Designing a nanobody against a winged helix-turn-helix regulator

The target is a winged helix-turn-helix transcriptional regulator from Alphaproteobacteria.

Target sequence: MAAEFLKTLANPNRLIILGRLMKGELCVSDLEKKLDISQSALSQHLSKMRGQGILSRRRDRQQIFYSISDKRVEKFMDLTSELFSKK

Starting nanobody, numbered sequentially along the chain: QVQLVESGGGLVQAGGSLKVSCAASGRPVSLFAVAWFRQAPGKEREFVSGIDLGGSTYYADSVKGRFTISRDNTKNTVSLQMDSLKPEDTAVYYCAADYFGPLQGRWSSNWAYWGQGTQVTVSS

A model of the two together, with the target as the first chain:
């Protein structure tokens, strides 16, 4: 459980995606606009994180929205930032 | 959720100095990379200066040598000291914050958290 969680988060692009979703859910088109990665790479990252229970997906008409569903993500992001921040 | 509030804007004569500050609340500012952007009327928002988690500072070419960004974790603020101001520096100045900041120093306007802005006006 913990190792798979860490493996899923151990990617620069996935950390950036999570950072954008910390504010709340975003549709896929908004995520594409907020990130400097290809649409195919974004889709692969979202699918991987959803498959591991880190993200939830919902459809609203023609749009797909992603949100963080694992409560541990916020604690992980904060701790990692603190550890790498200059004191 | 972090909230950002800019302050310190105002009217200043060309050649003068002004300091704008970005106060963070809800979360420690040390959790984020922080950047200043500015937007003049009729123009796109542009990067001015940034400070990353490690404390490294970055500046747009138009402000290098005149502006100094700093972070004060005790006051939970990021400040921009602006010296040798020019009429071209007139804009609304925004602070922005994001986890880890942009990769490879790319400081595009795509940031997670934004303040409401503070007006800086430089008269000739």
């Amino acid at each position: 459980m913990a190792a798979e969680f860490l493996k899923t988060l151990a990617n620069p692009n996935r950390l950036i995606i999570l950072g954008r979703l910390m504010k709340g859910e975003l549709c896929v088109s908004d995520l594409e606009k907020k990130l400097d990665i290809s649409q195919s790479a974004l889709s692969q990252h979202l699918s991987k994180m959803r498959g591991q229970g880190i993200l939830s997906r919902r459809r609203d008409r023609q749009q797909i929205f992603y949100s963080i569903s694992d409560k541990r993500v916020e604690k992980f992001m904060d701790l990692t930032s603190e550890l790498f921040s200059k004191k | 959720q972090v909230q950002l509030v800019e302050s310190g804007g105002g009217l200043v004569q060309a050649g003068g100095s002004l300091k704008v500050s970005c106060a963070a609340s809800g979360r420690p500012v040390s959790l984020f990379a922080v950047a200043w952007f500015r937007q003049a009327p009729g123009k796109e928002r542009e990067f001015v200066s940034g400070i990353d988690l490690g404390g490294s500072t970055y500046y747009a070419d138009s402000v290098k040598g005149r502006f100094t960004i700093s972070r004060d974790n005790t006051k939970n603020t990021v400040s921009l000291q602006m010296d040798s101001l020019k009429p071209e520096d007139t804009a609304v100045y925004y602070c922005a914050a994001d986890y880890f900041g942009p990769l490879q120093g790319r400081w595009s306007s795509n940031w997670a958290y934004w303040g409401q802005g503070t007006q800086v006006t430089v008269s000739s």

All structures and binding changes here are computed predictions, not measurements.

Problem: With the starting nanobody as the reference, what does Y113W in CDR3 do?

Solution: Predicted binding is essentially unchanged. Y113 rests against target K23, and the larger tryptophan reaches target M22 as well. The extra contact brings no clear benefit, so the reference stays.

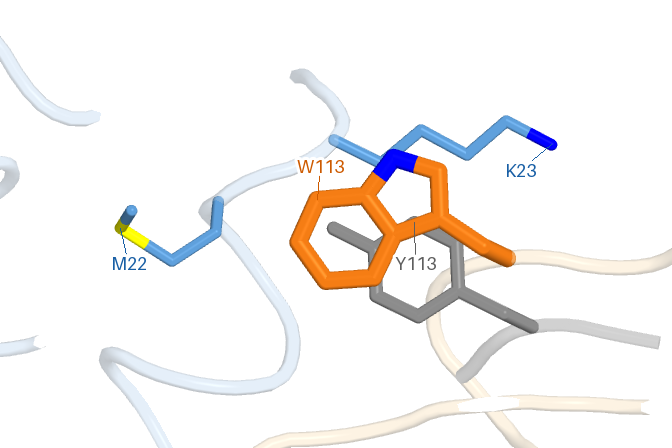
Y113W beside target M22 and K23, with the old side chain in gray, the new one in orange and target residues in blue. Dashes in these pictures mark polar contacts in a single prediction; some don't hold up in repeat predictions, and the text doesn't count them.

Problem: How does L103F, also in CDR3, fare?

Solution: It is predicted to bind about as well as the reference and is not kept. Leucine and phenylalanine both lie against target I16, so the ring appears only to exchange one hydrophobic contact for another.

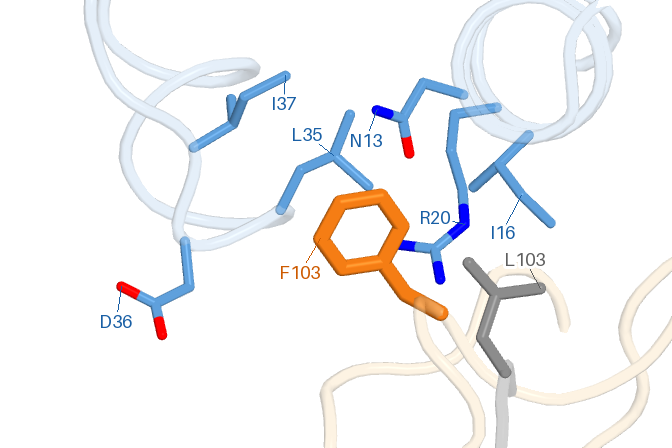
L103F near target I16, R20 and L35, with the old binder superimposed on the new pose.

Problem: What about L103P at the same position?

Solution: Again, predicted binding hardly changes, and the reference stands. Proline gives up the contact with target I16 and finds no consistent partner, which suggests that this side chain contributes little.

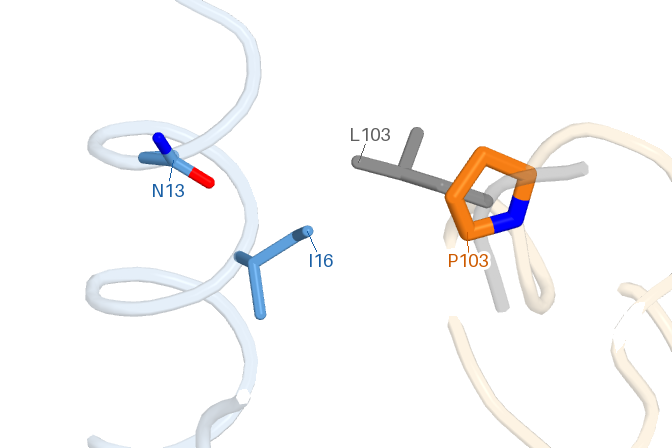
L103P near target N13 and I16.

Problem: What happens when neighboring CDR3 residues change together in Y99K/F100W?

Solution: The pair is predicted to impair binding severely and is dropped. In the reference, Y99 lies against target M22, M77 and D78 and hydrogen bonds to D78, while F100 meets target L15, M77 and T80. The variant cannot be placed reliably. A charge and a bulkier ring may suit this largely hydrophobic patch poorly, but their effects cannot be separated.

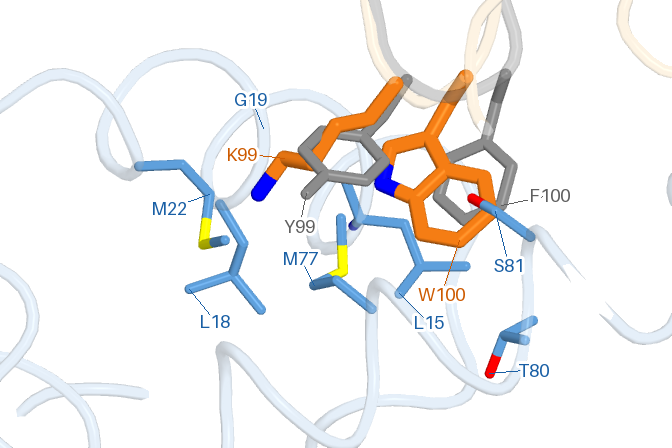
Y99K/F100W overlaid on the reference pose, near target L15, M22, M77 and T80.

Problem: How does L31N/G55P, spanning CDR1 and CDR2, compare?

Solution: It is predicted to bind worse and is set aside. L31 sits against target D78, S81 and E82, with a backbone hydrogen bond to S81, whereas G55 only grazes target K86. The variant's pose is uncertain. Asparagine offers less nonpolar surface and proline restricts the backbone, so either could be responsible.

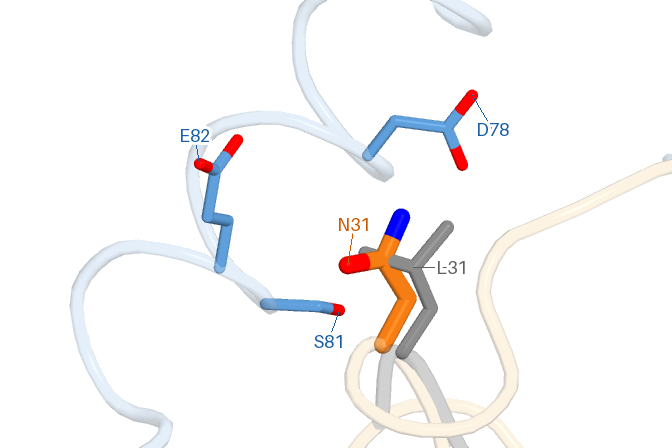
L31N beside target D78, S81 and E82.

Problem: What is the effect of A112T in CDR3?

Solution: Predicted binding is improved, and this variant becomes the reference. Threonine keeps alanine's backbone hydrogen bond to target K23 and adds packing against that lysine. The long hydrocarbon stem of lysine offers a surface that a slightly larger side chain can cover, which plausibly explains the gain.

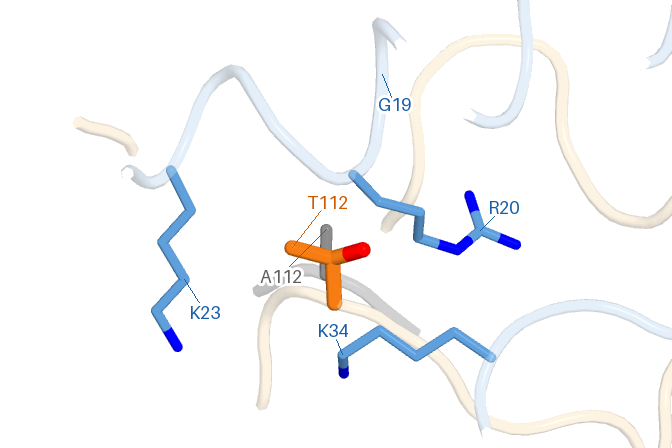
A112T among target G19, R20, K23 and K34.

Problem: With T112 in place, what follows from Y99F in CDR3?

Solution: This mutation is predicted to impair binding, so tyrosine stays. Both rings lie against target G19, M22 and M77, but phenylalanine lacks the hydroxyl that hydrogen bonds to target D78. Since the packing survives, that bond is the likely source of the difference.

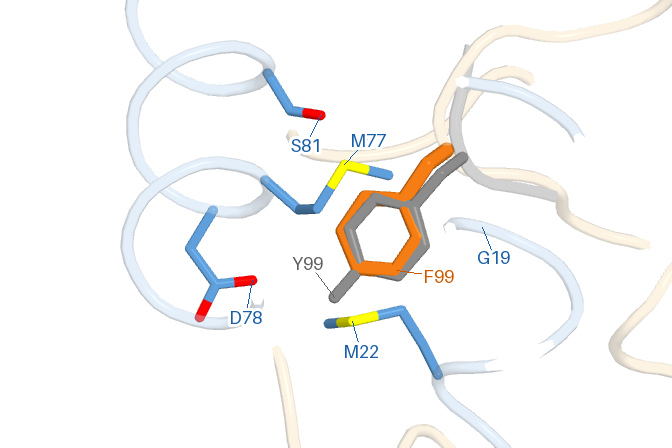
Y99F near target G19, M22, M77 and D78.

Problem: Where does S30I/F100L, in CDR1 and CDR3, leave the design?

Solution: Predicted binding is reduced, and neither mutation is kept. I30 preserves the backbone hydrogen bond to target S85, and binder L53 gains another to that residue. L100 still meets target L15 and M77 but trades T80 for S81. Leucine may fill this space less well than a ring, although S30I could also contribute.

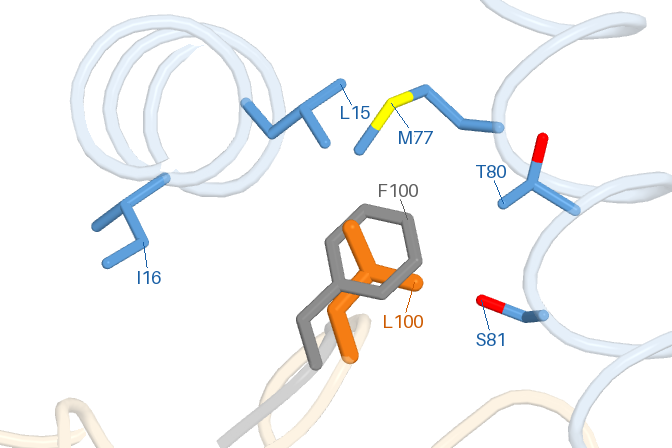
F100L near target L15, M77, T80 and S81.

Problem: What does G54K/Y113W, in CDR2 and CDR3, do?

Solution: The variant is predicted to bind better and becomes the reference. W113 again adds target M22 to its contact with K23. G54 brushes target F84 and K86, and K54 brushes only K86. Elsewhere, binder R27 gains packing with target E74 and binder Y99 with target S81, while binder F100 loses target T80. Y113W alone was neutral, but that was before A112T, so neither mutation can take sole credit.

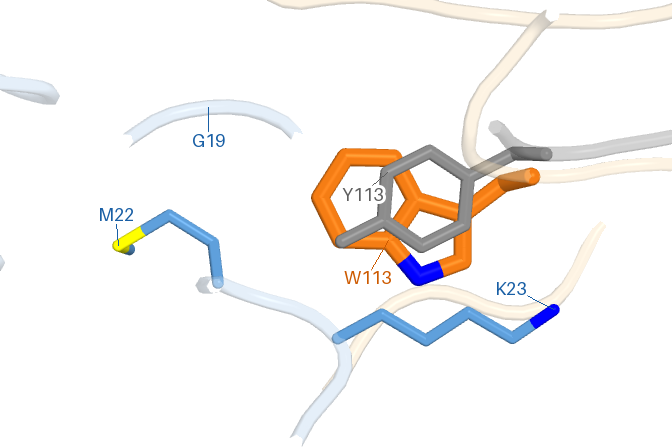
Y113W beside target G19, M22 and K23.

Problem: How does this reference respond to R27P/Y99F, in CDR1 and CDR3?

Solution: Predicted binding falls sharply, with no dependable pose, and the pair is discarded. Proline cannot form the salt bridges that R27 makes with target E74 and D78, and phenylalanine cannot supply Y99's hydrogen bond to D78. The drop exceeds that seen earlier for Y99F alone, hinting that the arginine matters too.

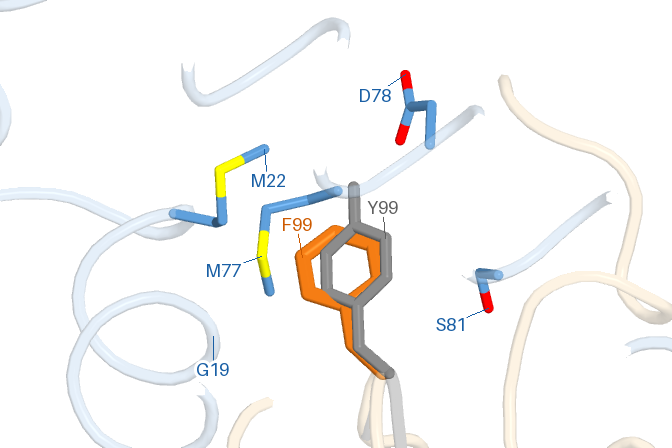
Y99F overlaid on the reference pose, near target M22, M77 and D78.

Problem: What does R27N in CDR1 do by itself?

Solution: It is predicted to bind far worse, so arginine stays. R27 both rests against and forms salt bridges with target E74 and D78, while the variant finds no convincing placement. Asparagine is short and neutral, so this acidic patch probably calls for reach and positive charge.

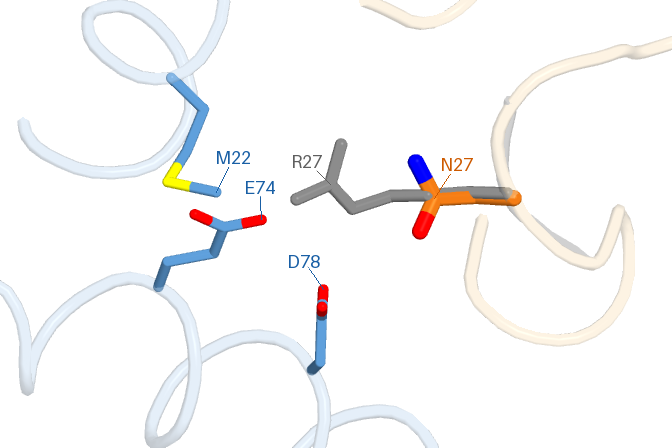
R27N overlaid on the reference pose, near target M22, E74 and D78.

Problem: What about L31K, further along CDR1?

Solution: Lysine is predicted to impair binding greatly and is not adopted. Although L31 lies against two acidic target residues, D78 and E82, as well as S81, adding a positive charge leaves the pose unresolved. The position seems to need leucine's compact nonpolar shape more than an opposite charge.

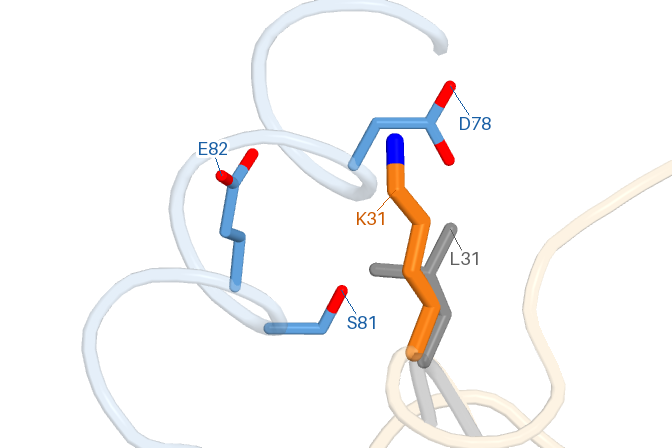
L31K beside target D78, S81 and E82.

Problem: How does N110F in CDR3 fare?

Solution: Predicted binding is reduced, and the reference holds. Phenylalanine retains asparagine's backbone hydrogen bond to target R20 and its packing against target K34. However, binder L103 loses contact with target I16, and binder T112 loses a hydrogen bond it makes to R20 in the reference. The larger ring may nudge the surrounding loop out of position.

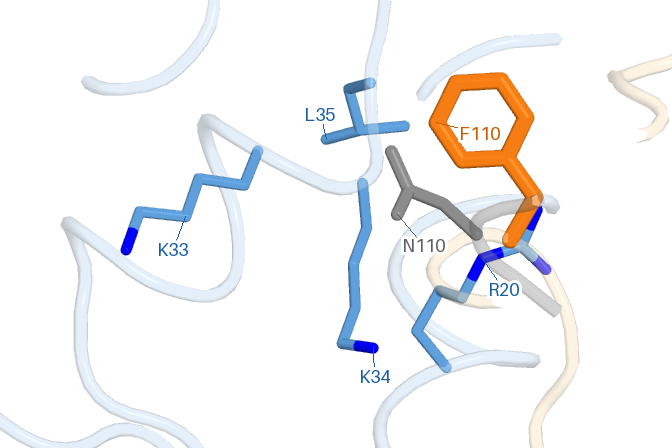
N110F near target R20, K33, K34 and L35.

Problem: What comes of T112W in CDR3?

Solution: The variant is predicted to bind much worse and is dropped. T112 fits against target R20 and K23, hydrogen bonding to R20 and, through backbone, to K23. With tryptophan, no trustworthy pose emerges. There appears to be room for the step from alanine to threonine, but not for a double ring.

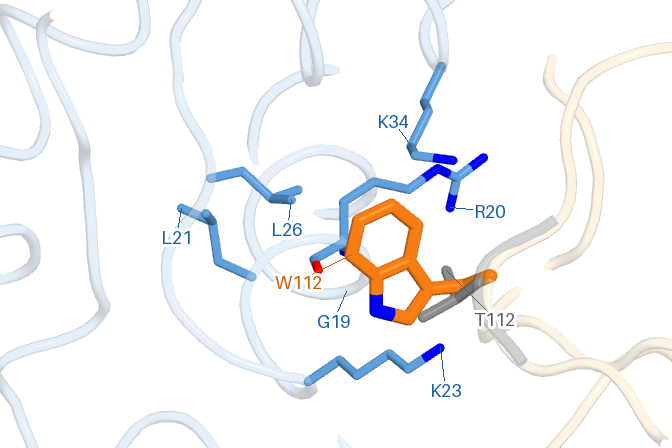
T112W among target G19, R20, K23 and K34.

Problem: And what does Y99W do in the same loop?

Solution: Predicted binding is greatly reduced, with the pose left in doubt, so tyrosine remains. Y99 lies against target M22, M77 and S81 while hydrogen bonding to D78. Tryptophan is wider and holds its hydrogen bond donor elsewhere. Taken with Y99F, this suggests that being aromatic is not enough here.

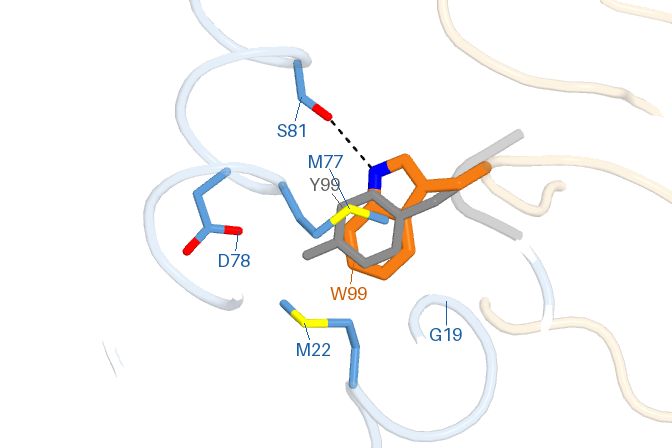
Y99W near target M22, M77, D78 and S81.

Problem: What is the effect of D98M in CDR3?

Solution: It is predicted to improve binding and becomes the reference. Methionine gives up aspartate's salt bridge with target R20 and only skims target I16. Binder N110 and T112 also lose hydrogen bonds to R20, and binder Y99 loses target S81. In exchange, binder L53 gains packing with target F84, and binder F100 with target T80 and S81. Methionine's own contacts do not explain the gain, which may come from the loops settling differently.

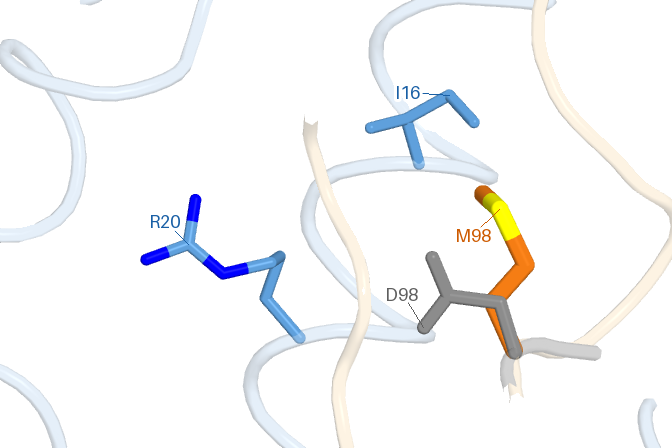
D98M near target I16 and R20.

Problem: How does L31R/G101L, in CDR1 and CDR3, compare?

Solution: It is predicted to bind far worse and is not kept. R31 forms salt bridges with target D78 and E82 and retains the backbone bond to S81. G101 lightly touches target I16, but L101 has no lasting partner. Binder Y99 regains target S81, yet binder S30 loses its bond to target S85, and binder L53 and R106 lose packing with target F84 and D36, respectively. Either mutation could be responsible, but the new salt bridges do not rescue the pair.

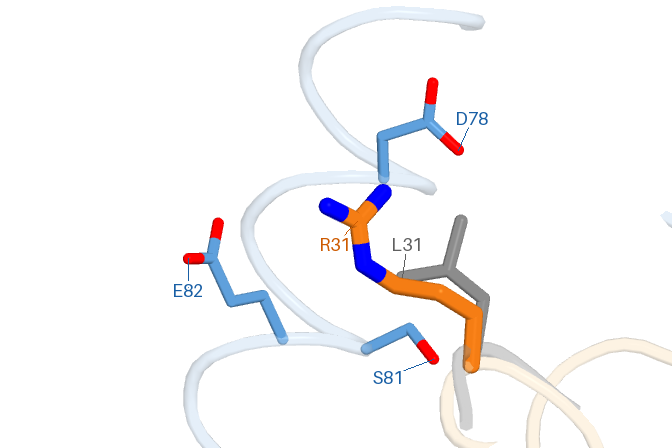
L31R beside target D78, S81 and E82.

Problem: What happens with F100V/G101D in CDR3?

Solution: The pair is predicted to impair binding heavily, and the reference is retained. F100 spans target L15, M77, T80 and S81, with G101 just reaching target I16, whereas the variant has no reliable placement. Valine may be too small, or aspartate may be unwelcome beside a hydrophobic surface or stiffen a turn that needs glycine.

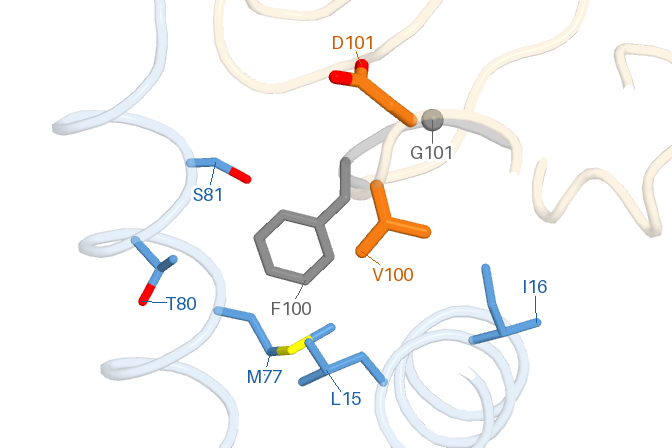
F100V/G101D overlaid on the reference pose, near target L15, I16, M77 and T80.

The best design carries G54K/D98M/A112T/Y113W. It is predicted to bind far better than the starting nanobody, with moderate confidence in the modelled interface.

Final sequence: QVQLVESGGGLVQAGGSLKVSCAASGRPVSLFAVAWFRQAPGKEREFVSGIDLKGSTYYADSVKGRFTISRDNTKNTVSLQMDSLKPEDTAVYYCAAMYFGPLQGRWSSNWTWWGQGTQVTVSS

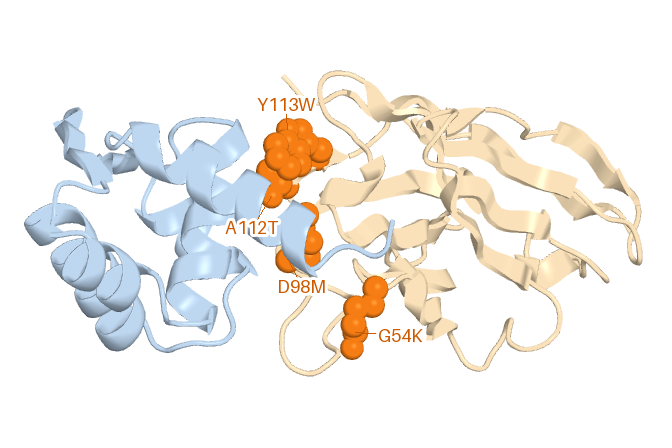
The final complex, with the target in pale blue, the binder in pale orange and side chains that differ from the start as orange spheres.

What, then, does this target want from a binder? The predictions favor arginine at binder position 27 to pair with target E74 and D78, and leucine at 31 to lie against target D78, S81 and E82. They favor tyrosine at 99, its ring on target M22 and M77 and its hydroxyl on D78. Phenylalanine at 100 covers the patch around target L15 and M77, and every replacement fares worse, though none is tested alone.

Around target R20 and K23, the predictions favor a small threonine at binder position 112, asparagine over phenylalanine at 110, and methionine over aspartate at 98. Binder K54 and W113 are supported only as a pair, while position 103 is tolerant. The changes to avoid are bulky rings at 99, 110 or 112 in place of the favored residues, loss of the bonds to target E74 and D78, and a positive charge at 31 merely because acidic residues lie nearby.